# Editing an antibody Fv against excinuclease ABC subunit C

Target, bacterial excinuclease ABC subunit C (possibly a single domain): MYDVYILQSKTSHRYYAGSTQDLANRFDEHNRGESRSTRSGIPWVVVQVEHFETRAEAMAQEKRIKSRGIARYLAGVGKQPG

Starting Fv: VH: EVQLVESGGSVVQPGRALRLSCAASGITIELGAAYWVRQAPGKGLEWLGVILLFTGNPYYADSVKGRFTISRDNSKNTLYLQMNSLRIEDTAVYYCAKEEIIRSGTVQYYVVWGQGTTVTVSS VL: QSVLTQPRSVSGSPGQSVTISCTGTSSDIGGYNSVSWYQQHPGKAPKFMIYDVSKRASGVPDRFSGSKSGNTASLIISGLQAEDEADYYCSSLAGAGISVFGGGTQLTVL

The predicted pose of the binder on its target:
């Protein structure tokens, strides 16, 4: 199982999107400063998780979120029916 | 209809332990961050600690570190504050708060507060 | 944990503007863009007003605004109304996962 996730920085409220097979470990890596791209925004919180069966599906969704703009994507998801 | 309701506040003697609960409805406590704040009578707000909800990792203010523990039970949608070795100066109204985002046309950040539960530590 | 410094009280007349200051250090206000402001009426829970220095929370009138310069953040309330009479608290990150409040400011509307 593959997770596409969105983090929000508590220092800047900027967003980060990624995908992984082990979100608990990956989230802790971000908050320990082990990823250069997120180091400046520590601490991060998880604000959304989407589950996928295949790596290809997860990578496609991550690309879609990034190309649309993470904040714009989040605003659209909040309007979904039900 | 988003609501946080604290409970478990009571009158206790110094040295005792007490567990406060914060039941959430209309939102979940699985993502984001939540924290506890207290306010002693006639005093200002004091931040006590935060829990990063996805992993359950907590951070504490120095004033309560080692005595207080923040946790949650996702199956009950409830946050907890375990208070050990209570002192008279722990007398306060205790609030829980949950960070949320609004996703309607834009993304906006807000914090949901409970109404508080009162802890009185007296001999 | 250090407390951010706020004036004990401020006052203004209806229709005027007031500014409430919140002074910290380079380790909190100066080091982060995470200043929040809370309003608290007597006997009530705090209400979230401003975040990220200057962004209004949902439902907060645009007569409330925030800014910072160096280690000092400011809450500006224009067009004062009677219901603005309350206590106001600032807060900021003060380290990895650690936050701190200011001492609070009592606003009186005369």

The site spans a helix bearing L23, A24, F27 and D28, a strand bearing V46, V47 and Q48, the region from K10 to H13, and a helix bearing A71, L74 and A75 that leads into the C-terminal tail. Target residues have no prefix, while H: and L: mark the binder's heavy and light chains, each numbered sequentially.

All structures and binding outcomes here are computed predictions, not measurements. Each step edits the baseline, the best design up to that point.

## Step 1: L to R at position H:52

H:L52, in CDR-H2, rests against F27. The predicted effect on binding is strongly unfavorable. No reliable complex emerges, perhaps because a long, charged side chain fits poorly beside this aromatic ring.

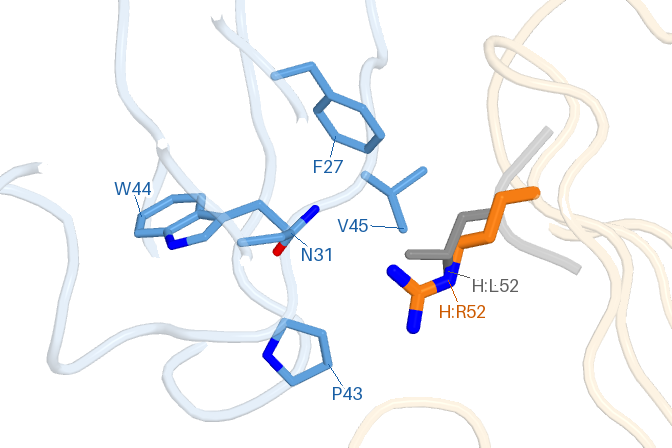
L to R at position H:52 near F27, N31 and W44, with the old side chain gray, the new one orange and target residues blue. These views use one predicted model apiece and draw its polar contacts as dashes; the text counts only contacts that most of the models share.

## Step 2: F to H at position H:54, T to A at position H:106

H:F54, in CDR-H2, covers L23, A24, F27 and V46, while H:T106, in CDR-H3, grazes A75. The variant is a weaker predicted binder than the baseline. H:H54 keeps only L23 and V46, and H:A106 still grazes A75. Poorer coverage of the hydrophobic patch is a likely cause, though the edits are not separated.

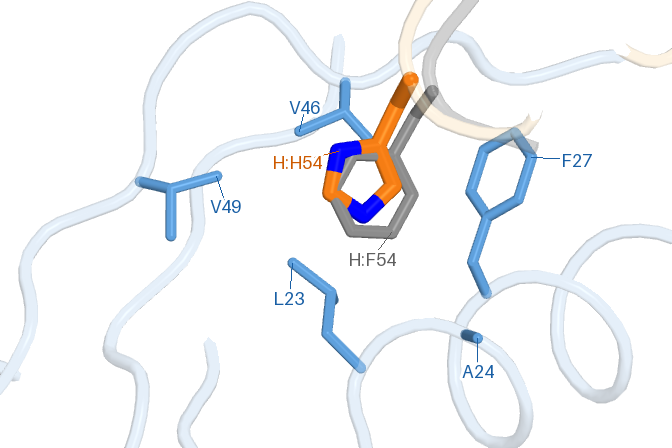
F to H at position H:54, with L23, A24, F27 and V46.

## Step 3: F to G at position H:54

This edit removes the ring of H:F54 from that same patch. The binder is expected to become much weaker. The model cannot place it with confidence, suggesting that the ring is an anchor.

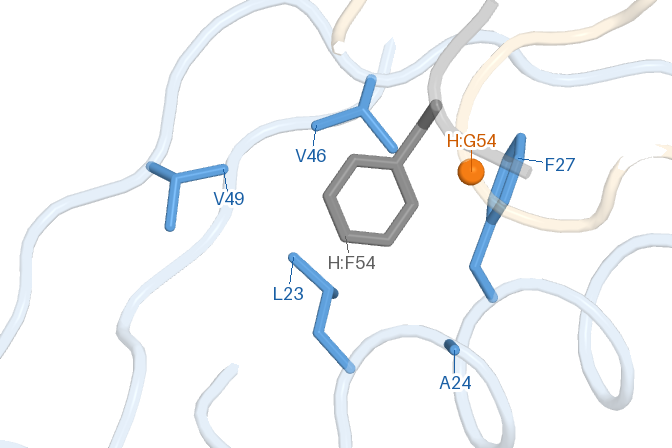
F to G at position H:54, with L23, A24, F27 and V46.

## Step 4: F to Q at position H:54, L to W at position L:93

H:F54 lies on the hydrophobic patch, and L:L93, in CDR-L3, touches K10 and T11. Carrying both edits, the binder is predicted to attach far less firmly. Its placement is uncertain. Losing phenylalanine could suffice, as step 3 shows, so the effect of tryptophan is unknown.

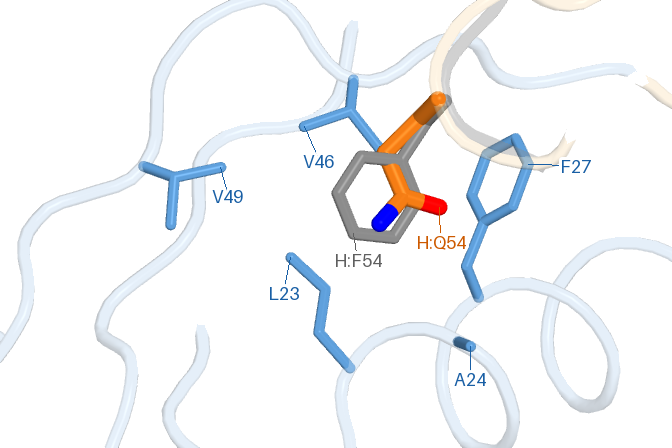
F to Q at position H:54, with L23, A24, F27 and V46.

## Step 5: T to N at position H:106, Y to N at position H:109

In CDR-H3, H:T106 brushes A75 and H:Y109 leans on H13. Modeling suggests that the binder roughly retains its affinity, and the baseline stands. H:N106 makes no lasting contact, while H:N109 keeps H13 and hydrogen-bonds to Q8. The new bond may offset the lost ring.

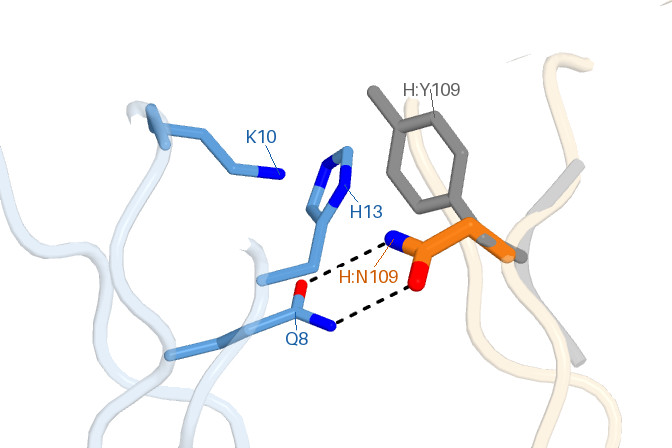
Y to N at position H:109, with Q8, K10 and H13.

## Step 6: V to K at position H:107

H:V107, in CDR-H3, nestles against A71, L74 and A75. The computed effect is highly unfavorable. H:K107 finds no stable partner, probably because this nonpolar helix face offers nothing to compensate a charge.

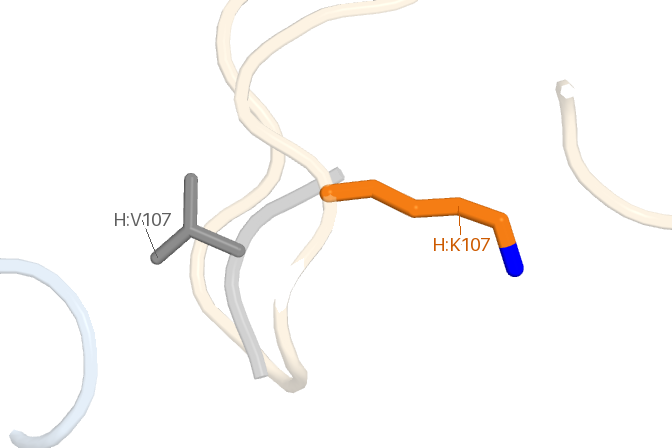
V to K at position H:107, with the old binder laid onto the new pose and no target residue close enough to draw.

## Step 7: R to P at position H:103, S to N at position H:104

H:R103, in CDR-H3, hydrogen-bonds to Q48 and the V47 backbone and lies along L74 and G78; H:S104 has no consistent contact. This variant is a weaker binder than the baseline in the model. H:P103 reaches only A75, and H:N104 remains unengaged. Losing arginine's hydrogen bonds is the likelier cause.

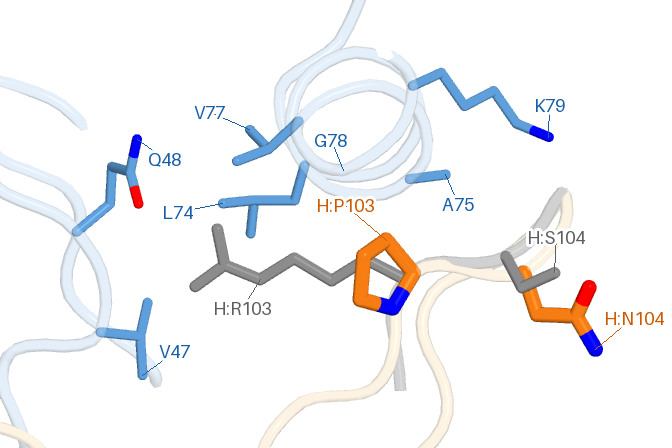
R to P at position H:103 and S to N at position H:104, with V47, Q48, L74, A75 and G78.

## Step 8: L to P at position H:52

This edit replaces the leucine beside F27. Once proline is introduced, predicted binding weakens. H:P52 makes no steady contact and H:N57 loses its hydrogen bond to D28, although H:I101 gains Y15. Proline may distort CDR-H2, and, like arginine, seems a poor substitute for leucine's flexible nonpolar bulk.

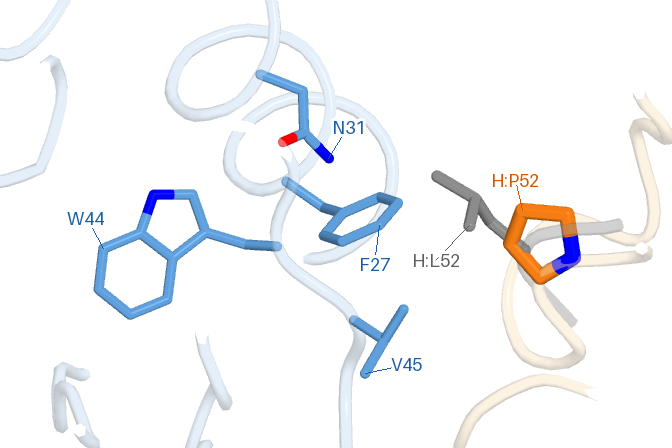
L to P at position H:52, with F27, N31, W44 and V45.

## Step 9: I to L at position H:101

H:I101, in CDR-H3, sits against V47. Carrying leucine, the binder is expected to attach more firmly, and it becomes the baseline. H:L101 keeps V47 and adds a backbone hydrogen bond to Q80. That bond does not persist in later models, so a better-fitting branch point may matter more.

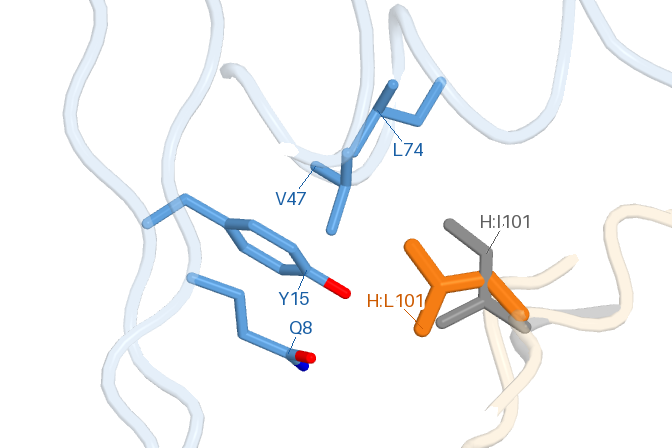
I to L at position H:101, with Q8, Y15, V47 and L74.

## Step 10: T to N at position H:55, L to Y at position L:93

In this baseline, H:T55 of CDR-H2 touches F27 and L:L93 touches T11. Modeling suggests a gain in affinity, and both edits carry forward. H:N55 keeps F27 and takes over hydrogen bonding to D28 from H:N57, while H:F54 regains an F27 contact absent from the preceding model. The larger L:Y93 spans T11 and P43. Either edit could be responsible.

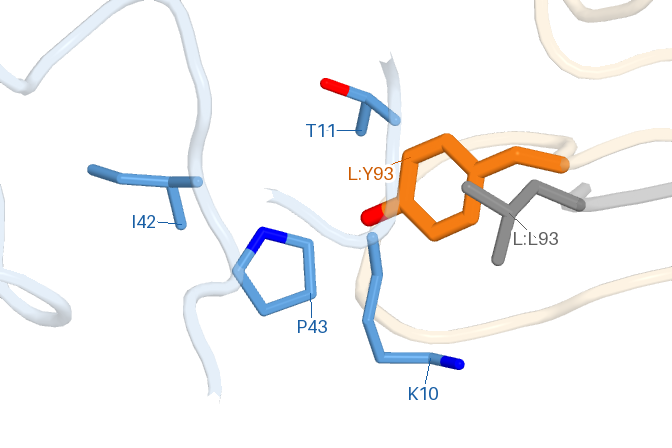
L to Y at position L:93, with K10, T11, I42 and P43.

## Step 11: E to Y at position H:100

H:E100, in CDR-H3, has no regular partner on the target. The predicted effect is favorable, and the variant becomes the baseline. H:Y100 and H:I27 both meet P81, H:E99 closes against K10, and H:R103 reaches K79, while H:V107 lets go of A75. Aromatic rings pair well with proline, so tyrosine plausibly draws the target's tail into the interface.

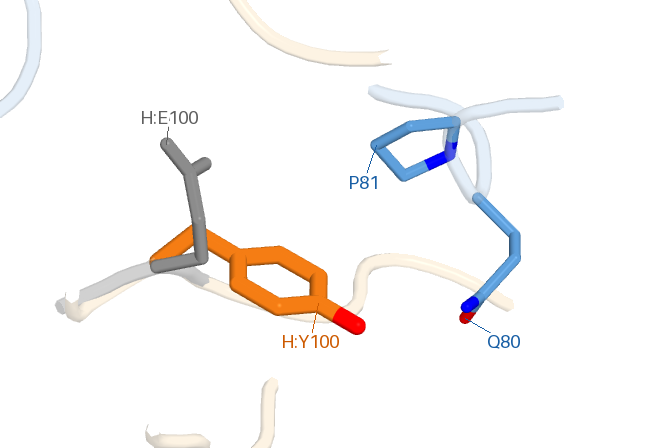
E to Y at position H:100, with Q80 and P81.

## Step 12: L to M at position H:101

H:L101 contacts V47. The methionine variant is a weaker predicted binder than the baseline. H:M101 touches Y15, V47 and L74, and H:V107 trades A71 for A75. The broader contact does not explain the decline; this spot may prefer leucine's shape to both isoleucine and flexible methionine.

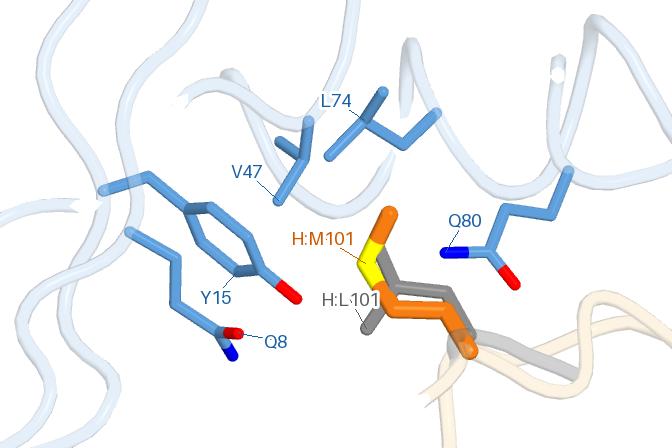
L to M at position H:101, with Y15, V47 and L74.

## Step 13: N to T at position H:55

H:N55 touches F27 and hydrogen-bonds to D28. With threonine restored, the binder becomes weaker in the model. H:T55 meets A24 and F27, H:N57 resumes bonding to D28, H:L52 regains F27, and H:F54 trades F27 for V49. H:R103 loses K79 and H:V107 loses L74. This reversion isolates a benefit of asparagine, which may secure D28 while leaving H:F54 better seated.

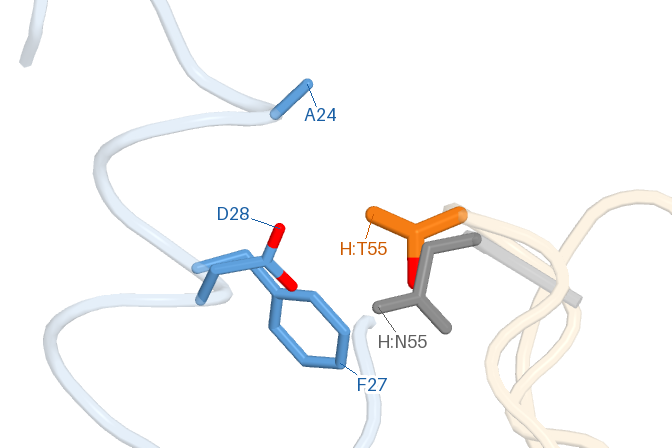
N to T at position H:55, with A24, F27 and D28.

## Step 14: I to P at position H:102

H:I102, in CDR-H3, makes no sustained target contact. Carrying proline, the binder is predicted to attach much less firmly. H:P102 is also unengaged, and H:Y109 loses a hydrogen bond it makes to K10 in the baseline. That seems too little to explain the drop, so proline may be reshaping the loop.

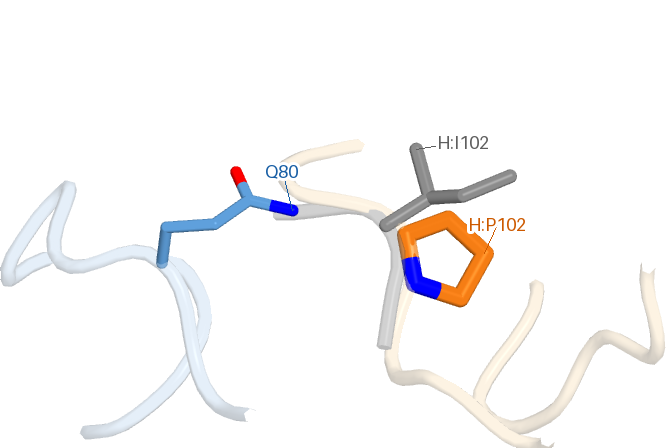
I to P at position H:102, with Q80.

## Step 15: G to I at position H:32, S to Y at position H:104

H:G32, in CDR-H1, forms a backbone-to-backbone hydrogen bond with V46, while H:S104 lacks a steady partner. Modeling suggests a large loss of affinity. No dependable arrangement is found. Isoleucine may crowd the close backbone pairing, though tyrosine could also contribute.

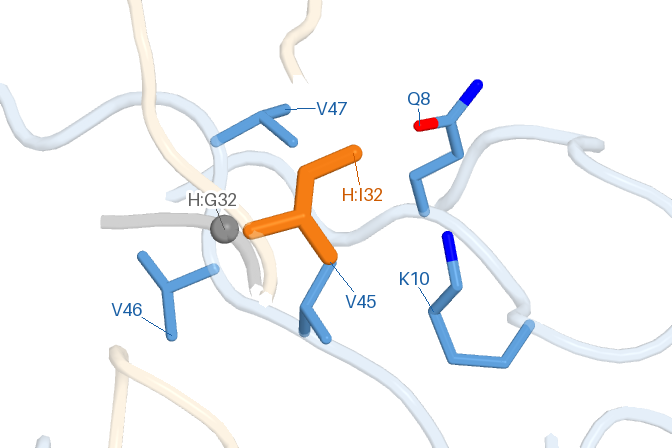
G to I at position H:32, laid onto the earlier design's pose, with V45, V46 and V47.

## Step 16: N to D at position H:55, Y to W at position H:109

H:N55 engages F27 and D28, and H:Y109 lies against H13 and hydrogen-bonds to K10. The computed effect is strongly unfavorable. H:D55 keeps F27 and H:W109 keeps H13, but both hydrogen bonds vanish, as does the contact of H:R103 with K79. Aspartate probably repels D28, and tryptophan lacks tyrosine's hydroxyl; their shares are unresolved.

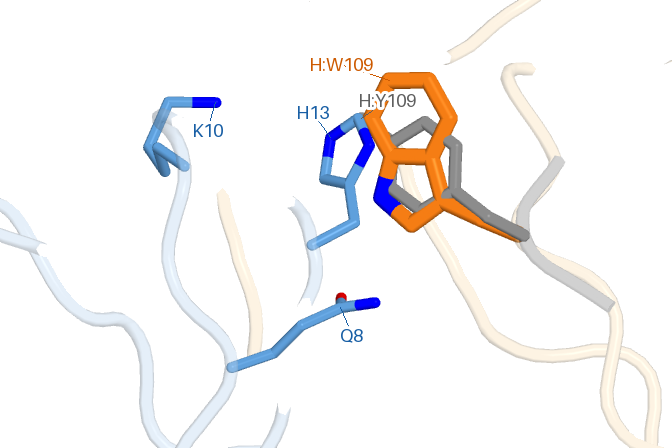
Y to W at position H:109, with Q8, K10 and H13.

## Final design

The best design, from step 11, carries H:N55, H:Y100, H:L101 and L:Y93. Its interface is modeled with confidence, and its predicted binding is far better than that of the starting Fv.

Final Fv: VH: EVQLVESGGSVVQPGRALRLSCAASGITIELGAAYWVRQAPGKGLEWLGVILLFNGNPYYADSVKGRFTISRDNSKNTLYLQMNSLRIEDTAVYYCAKEYLIRSGTVQYYVVWGQGTTVTVSS VL: QSVLTQPRSVSGSPGQSVTISCTGTSSDIGGYNSVSWYQQHPGKAPKFMIYDVSKRASGVPDRFSGSKSGNTASLIISGLQAEDEADYYCSSYAGAGISVFGGGTQLTVL

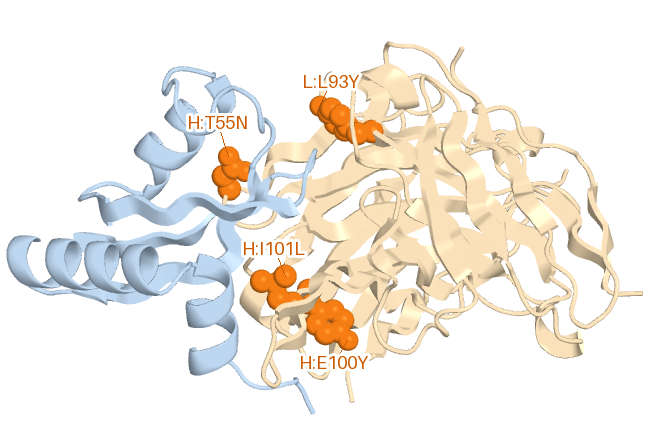
The final complex, with the target pale blue, the binder pale orange and side chains that differ from the start as orange spheres.

## What the target favors

The predictions favor nonpolar side chains on the target's hydrophobic surfaces: phenylalanine at H:54 over L23, A24, F27 and V46, leucine at H:101 on V47, and valine at H:107 against A71 and L74. Tyrosine at H:100 adds P81. Tyrosine at L:93 covers T11 and P43, though its own benefit is untested.

The favored polar contacts are H:N55 with D28, H:R103 with Q48 and the V47 backbone, and the H:G32 backbone with V46. H:E99 retains a salt bridge to K10, and H:Y109 bridges K10 and H13, although asparagine there appears tolerated in an earlier paired edit.

The predictions disfavor positive charge at H:52 or H:107, smaller or polar replacements at H:54, methionine at H:101, and proline at H:52 or H:102. Paired edits also caution against proline at H:103, bulk at H:32 and an acid at H:55 facing D28.